An antibody approaching a protein that mixes charged and nonpolar side chains faces a chemical trade-off. Burying nonpolar surface pays only if the shapes fit, and every polar group taken out of water needs a new partner. The target here is a BON domain-containing protein from Mycoplana dimorpha, and the binder is an antibody Fv.

Target sequence: MNADMSPDRGVDHLGLVESVRCALAMSPDIELAGIEVEAQGNDIVLRGTCRSALGAATARRIAEEIAGPEHVHTVIIIARDDDR

Starting Fv: VH: QVQLQQSDAELVKPGASVKISCKASGYTYTRDYMHWAKQKPEQGLEWIGYIYLGNGDTKYNEKFKGKATLTADKSSSTAYMQLNSLTSEDSAVYFCKRTFFNHWGQGTTLTVSS VL: DIQMTQSPASLSVSVGETVTITCRASENINRLLAWYQQKQGKSPQLLVYAASYLADGVPSRFSGSGSGTQYSLKINSLQSEDFGSYYCQHIFAFPYTFGGGTRLEIK

Structure prediction before any mutation:
């Protein structure tokens, strides 16, 4: 069954969320361990800050490999040192 | 480093209750799930349930409802599992674990003998 | 409950051989499957998560594969330290059931 992803309906996304969190934490890019992973319906959302677009893209790729590209959303801010 | 340290082995009589502890160190306690599992030598592993350390929410395998009660104390970073109305079928090694990384407690052996 | 049927239950093999252990789920678990190794008297240790990702420190001779309801753990060029018990577990839906285990013995 494509399950209702509500936590109390016998199918839940804890396993998916924890698998993605594990993969981010095992990344050589240490900042990815700080990215928060949340379930949202049938999807996951990555939230946080990266120093570069490469970091954000790496986090998305990791999550997509586990959850599927159509199920990953990111709200990742690129917070690098400006030329100011 | 992350460590999960469980309480010592217990030898108890049938009908008693026991409370097994699992103290976490080396990570932020509040945004994680603590799972518990039972292992008997010839029966393999069974998932008992989890507690969300942030707010105390629990989920139980129906097989263990009424047998196990999961709690947590944020101030001491310790999760607990209480087992009630013990019988010889409850004799096993009990593990706490995170689903994240390779973090299992060392196991707590419970022996229920008459 | 989703049942995990793990096979074989036991296996005697020689060092250097290749071993495949399988788990079949009673329904699709969307690759939300972990493999564990347990040495005698020790806690289980994670080998594979999300069906195919190796945990940190796990030798590359281990690999996981599968999708849907069929999953495998493969050990190439078995070493003496690989003997022990192996378990799969799905983490797709409650309850998070384990397979019955595979005891790997050196012939």

All structures and outcomes here are computed, and none has been checked by experiment. Binder residues are marked HC (heavy chain) or LC (light chain) and numbered sequentially along each chain, not by an antibody scheme. Each trial mutates the best design so far, called the reference, and is compared with it. The first reference is the starting Fv, which has no reliable placement on the target.

Trial 1 changes HC phenylalanine 100 to serine, in CDR-H3, and computed binding goes down. A broad aromatic ring gives way to a small polar group, but neither version docks convincingly, so no particular contact can be blamed.

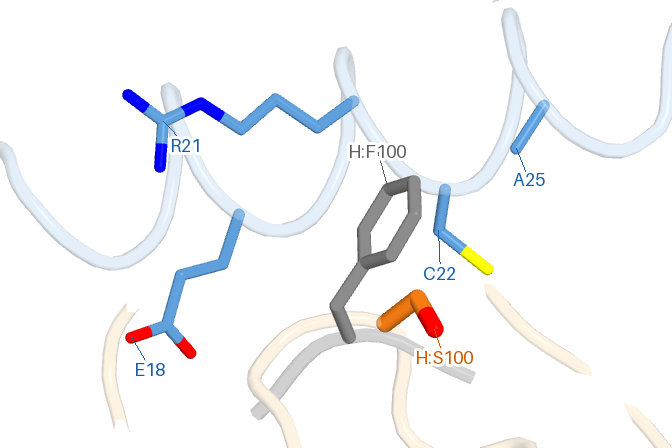
HC phenylalanine 100 to serine, with the old side chain gray, the new one orange, and target Glu18, Arg21, Cys22 and Ala25 blue. Dashes in these pictures mark polar contacts in a single prediction; some don't hold up in repeat predictions, and the text doesn't count them.

Trial 2 takes LC tyrosine 49 to arginine, in the framework. The mutant is predicted to bind worse. It trades a ring for a flexible positive side chain, though without a settled pose the cause stays open.

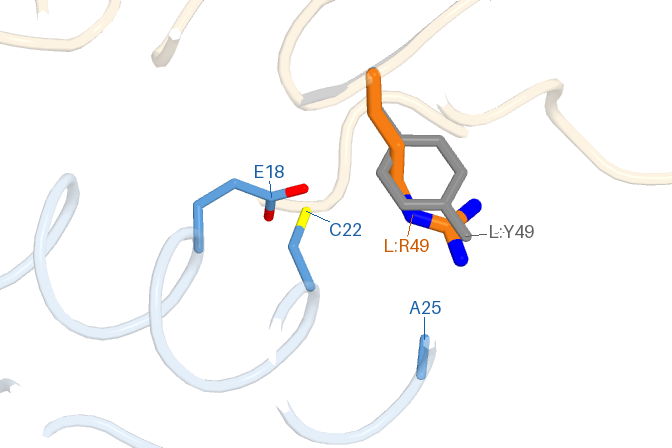
LC tyrosine 49 to arginine near target Glu18, Cys22 and Ala25, with the old binder laid onto the new pose.

Trial 3 combines HC phenylalanine 101 to leucine, in CDR-H3, with LC leucine 32 to tryptophan, in CDR-L1, and the modelled interface deteriorates. One side chain shrinks while the other grows. Their effects cannot be separated, and the placement remains uncertain.

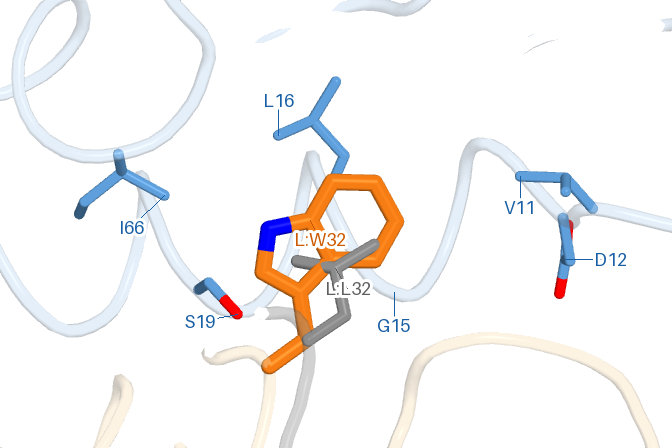
LC leucine 32 to tryptophan, with target Val11, Asp12, Gly15, Leu16, Ser19 and Ile66.

In trial 4, HC tyrosine 50 to glutamate, in CDR-H2, is expected to hurt. A carboxylate is generally harder to bury than a ring, but there are no dependable contacts to test that explanation.

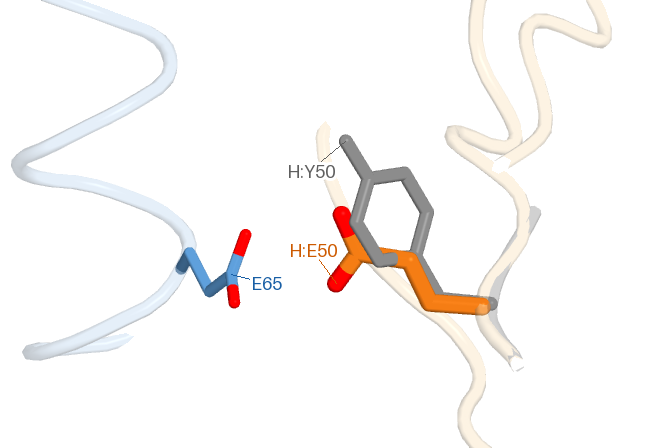
HC tyrosine 50 to glutamate and target Glu65, with the old binder laid onto the new pose.

Trial 5 mutates HC threonine 99 to histidine, in CDR-H3, giving what is expected to be a weaker binder. The bulkier side chain may crowd the loop, although the unresolved pose leaves this a guess.

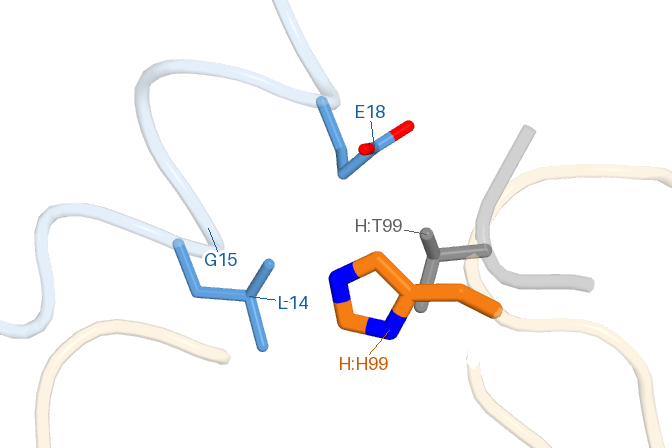
HC threonine 99 to histidine, with target Leu14, Gly15 and Glu18.

With HC phenylalanine 101 to serine, in trial 6, computed binding falls. CDR-H3 loses nonpolar surface, and again no trustworthy contacts explain the result. The starting Fv remains the reference.

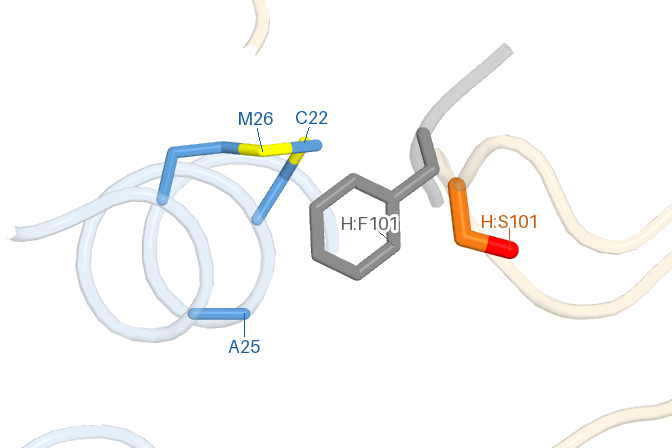
HC phenylalanine 101 to serine, with target Cys22, Ala25 and Met26.

Trial 7 combines LC aspartate 56 to leucine, in CDR-L2, with LC phenylalanine 94 to arginine, in CDR-L3, and the modelled interface improves greatly. A well-defined pose now appears. LC Leu56 rests against target Met26, a natural pairing of nonpolar side chains. LC Arg94 lies against target Asp8 and Asp12, forms salt bridges with both, and hydrogen-bonds to the Asp8 backbone. Each new residue suits its neighbours, so this trial alone cannot divide the credit. Both mutations are carried forward.

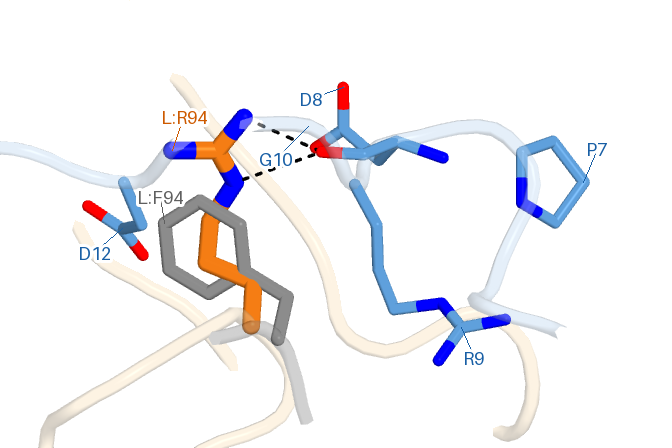
LC phenylalanine 94 to arginine, with target Pro7, Asp8, Arg9, Gly10 and Asp12.

Trial 8 changes HC tyrosine 50 to valine, and the design is predicted to bind worse. The tyrosine packs against target Leu14, which the shorter valine hardly reaches. The pose also shifts, breaking a salt bridge between HC Lys59 and target Asp8 and separating LC Ala55 from target Met26. Being nonpolar is apparently not enough here without the ring's reach.

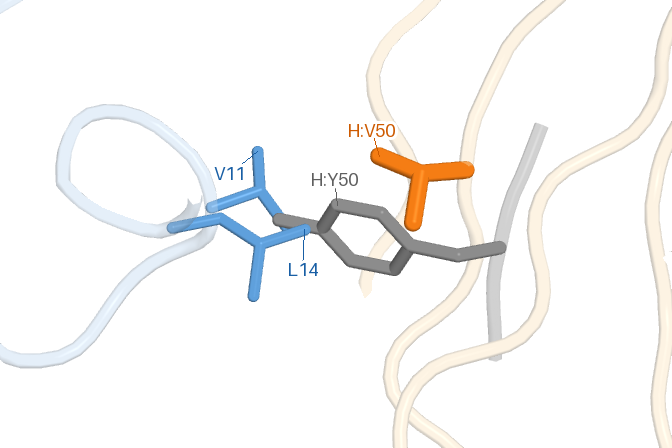
HC tyrosine 50 to valine, with target Val11 and Leu14.

In trial 9, LC arginine 94 to lysine sends computed binding down sharply. Arginine engages target Asp8 and Asp12, whereas with lysine the Fv no longer has a credible pose. Both residues are positive, so the likely difference is arginine's flat guanidinium group, which can donate hydrogen bonds across a wider span than lysine's amine.

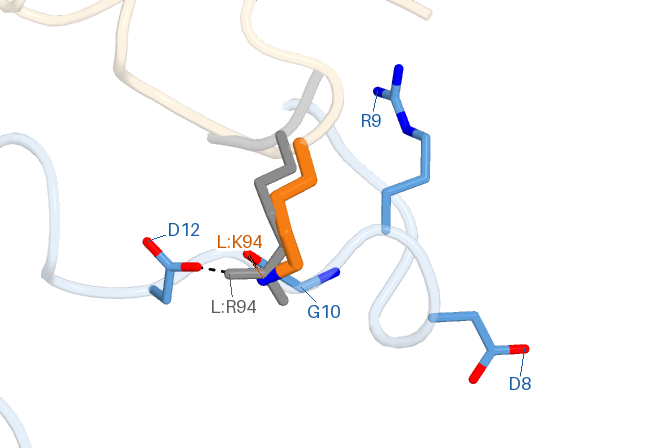
LC arginine 94 to lysine, with target Asp8, Arg9, Gly10 and Asp12.

Trial 10 takes HC threonine 99 to serine, and computed binding goes up. Threonine packs against target Glu18, while serine only grazes it. Elsewhere, LC Tyr53 gains contact with target Ala23, but HC Lys59 loses its salt bridge to target Asp8 and LC Ala55 leaves target Met26. These mixed changes do not clearly explain the gain. Together with the histidine result, they suggest that a small residue lets the loop settle better. The serine joins the reference.

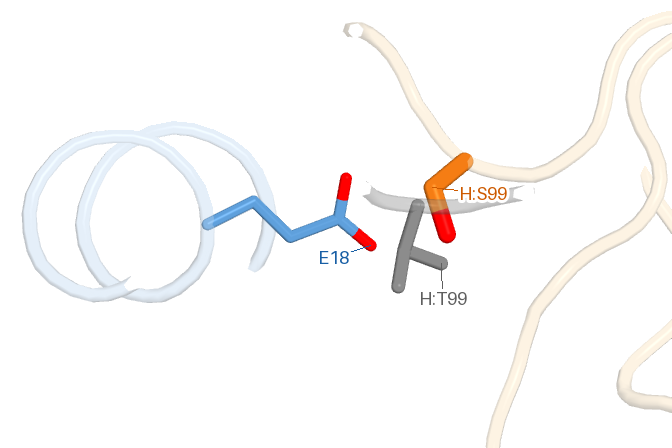
HC threonine 99 to serine, with target Glu18.

Trial 11, LC arginine 94 to alanine, is expected to give a far weaker binder. In the reference, the arginine forms a salt bridge with target Asp12 and hydrogen-bonds to the backbone of Pro7 and Asp8, while its own backbone bonds to that of target Gly10. Alanine keeps only a faint contact with Asp12. In addition, HC Arg31 comes close to the similarly charged target Arg21, and LC Tyr53 parts from target Ala23. Along with the lysine trial, this points to LC Arg94 as an anchor.

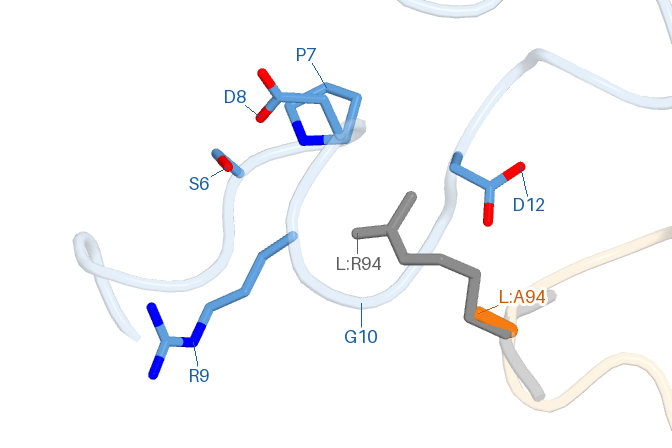
LC arginine 94 to alanine, with target Ser6 through Gly10 and Asp12.

Trial 12 mutates LC tyrosine 49 to phenylalanine, and the result is predicted to bind better. The ring keeps its contacts with target Cys22, Ala23 and Met26 and adds Ser19. Removing the hydroxyl plausibly lets it sit more comfortably on this largely nonpolar helical surface, a reading that also fits the earlier result with arginine. This design becomes the reference.

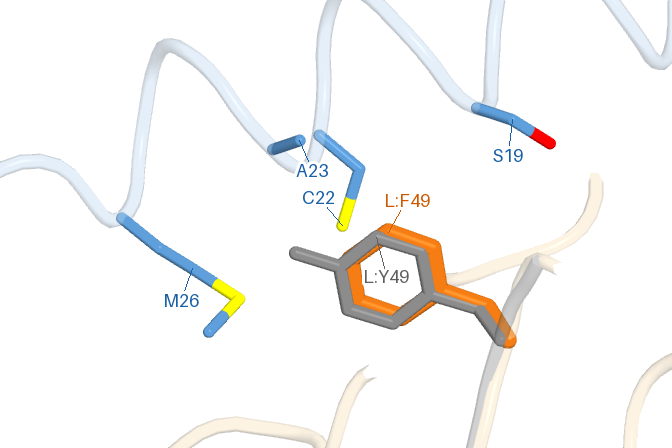
LC tyrosine 49 to phenylalanine, with target Ser19, Cys22, Ala23 and Met26.

With LC isoleucine 91 to tyrosine, the CDR-L3 mutation of trial 13, the modelled interface deteriorates. Both residues touch target Gly15. Tyrosine adds a hydrogen bond to target Ser19, and LC Arg94 gains a salt bridge with target Asp8. However, HC Asp57 and HC Lys59 lose their hydrogen bonds to the backbone of target Asp4, HC Asp57 leaves target Ala3, and HC Asp32 nears another acid, target Glu18. The costs elsewhere seem to outweigh the new bonds.

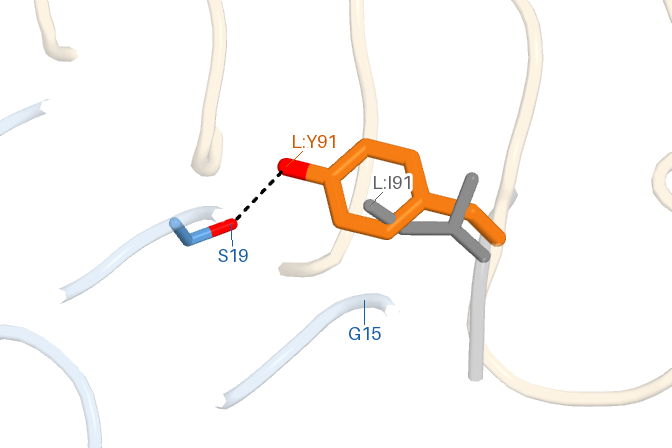
LC isoleucine 91 to tyrosine, with target Gly15 and Ser19.

In trial 14, HC phenylalanine 101 to glutamine is expected to hurt. The ring covers target Glu18, Ser19 and Cys22, whereas glutamine merely brushes Glu18 and Cys22. Neighbouring HC Phe100 also loses its backbone hydrogen bond to target Glu18, and a new contact between HC Lys59 and target Asp4 does not compensate. The ring probably both packs against the helix and steadies CDR-H3.

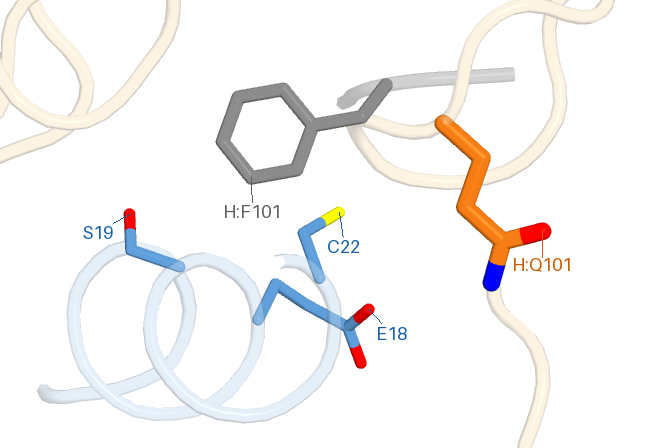
HC phenylalanine 101 to glutamine, with target Glu18, Ser19 and Cys22.

Trial 15 pairs HC tyrosine 33 to lysine, in CDR-H1, with LC leucine 32 to glutamate, and computed binding drops steeply. In the reference, the tyrosine meets target Leu14 and the leucine meets target Gly15 and Leu16. The mutant cannot be placed reliably. Putting charges against this nonpolar patch is the likely problem, though neither mutation can be singled out.

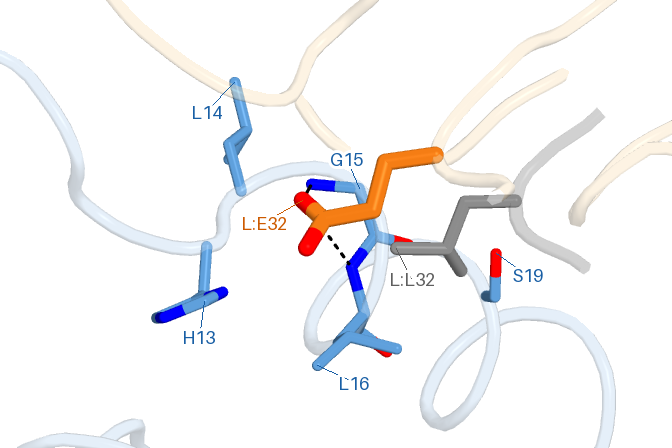
LC leucine 32 to glutamate, with target His13, Leu14, Gly15, Leu16 and Ser19.

Trial 16 changes LC tyrosine 53 to phenylalanine, in CDR-L2, and predicted binding is essentially unchanged. Either ring lies against target Ala23 and Ile66, and the hydrogen bond to target Glu65 gives way to simple packing. That bond seems to add little, perhaps because water competes for it. The reference keeps its tyrosine.

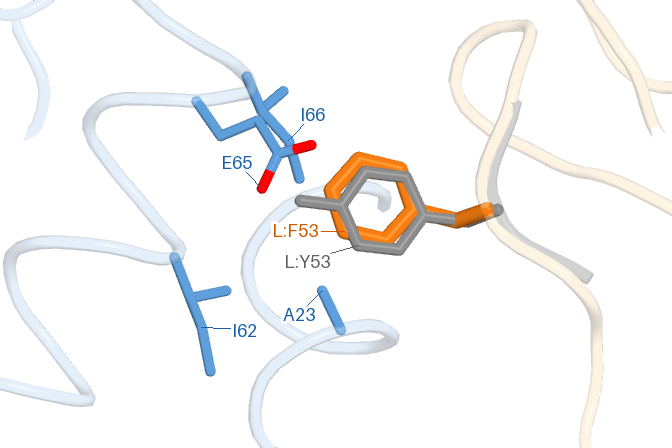
LC tyrosine 53 to phenylalanine, with target Ala23, Ile62, Glu65 and Ile66.

The best design overall is the one from trial 12. It carries HC threonine 99 to serine, LC tyrosine 49 to phenylalanine, LC aspartate 56 to leucine and LC phenylalanine 94 to arginine. Its interface is modelled with confidence, and it is predicted to bind far better than the starting Fv.

Final Fv: VH: QVQLQQSDAELVKPGASVKISCKASGYTYTRDYMHWAKQKPEQGLEWIGYIYLGNGDTKYNEKFKGKATLTADKSSSTAYMQLNSLTSEDSAVYFCKRSFFNHWGQGTTLTVSS VL: DIQMTQSPASLSVSVGETVTITCRASENINRLLAWYQQKQGKSPQLLVFAASYLALGVPSRFSGSGSGTQYSLKINSLQSEDFGSYYCQHIFARPYTFGGGTRLEIK

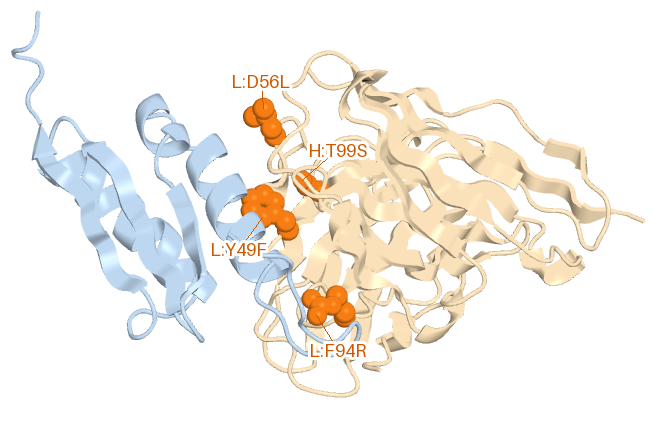
The whole final complex, with the target pale blue, the binder pale orange and the side chains that differ from the start as orange spheres.

The predictions favor a binder that meets two regions of this target with different chemistry. For the acidic loop near the target's N-terminus, they favor arginine at LC 94, bonding to target Asp12, Ser6 and the loop backbone. Polar residues that these trials leave untested surround it: HC Asp57 and HC Lys59 engage target Asp4, HC Lys65 pairs with target Asp8, LC Asp1 with target Arg9, and LC Tyr96 hydrogen-bonds to target Asp12.

On the helices, the predictions favor aromatic and nonpolar side chains. HC Tyr33, Tyr50 and Phe100 gather around target Leu14, and LC Leu32 and Ile91 cover target Gly15. HC Phe101 and LC Phe49 span the target's face from Glu18 to Met26, while tyrosine or phenylalanine at LC 53 reaches target Ala23 and Ile66. A small serine is preferred at HC 99. LC Leu56 is retained, but it is never tested alone and is not among the final contacts.

The changes to avoid are replacing LC Arg94, even with lysine, exchanging the interface rings for smaller or polar side chains, placing charges against the nonpolar patch, and adding bulk at HC 99 or LC 91, even when it offers a new hydrogen bond.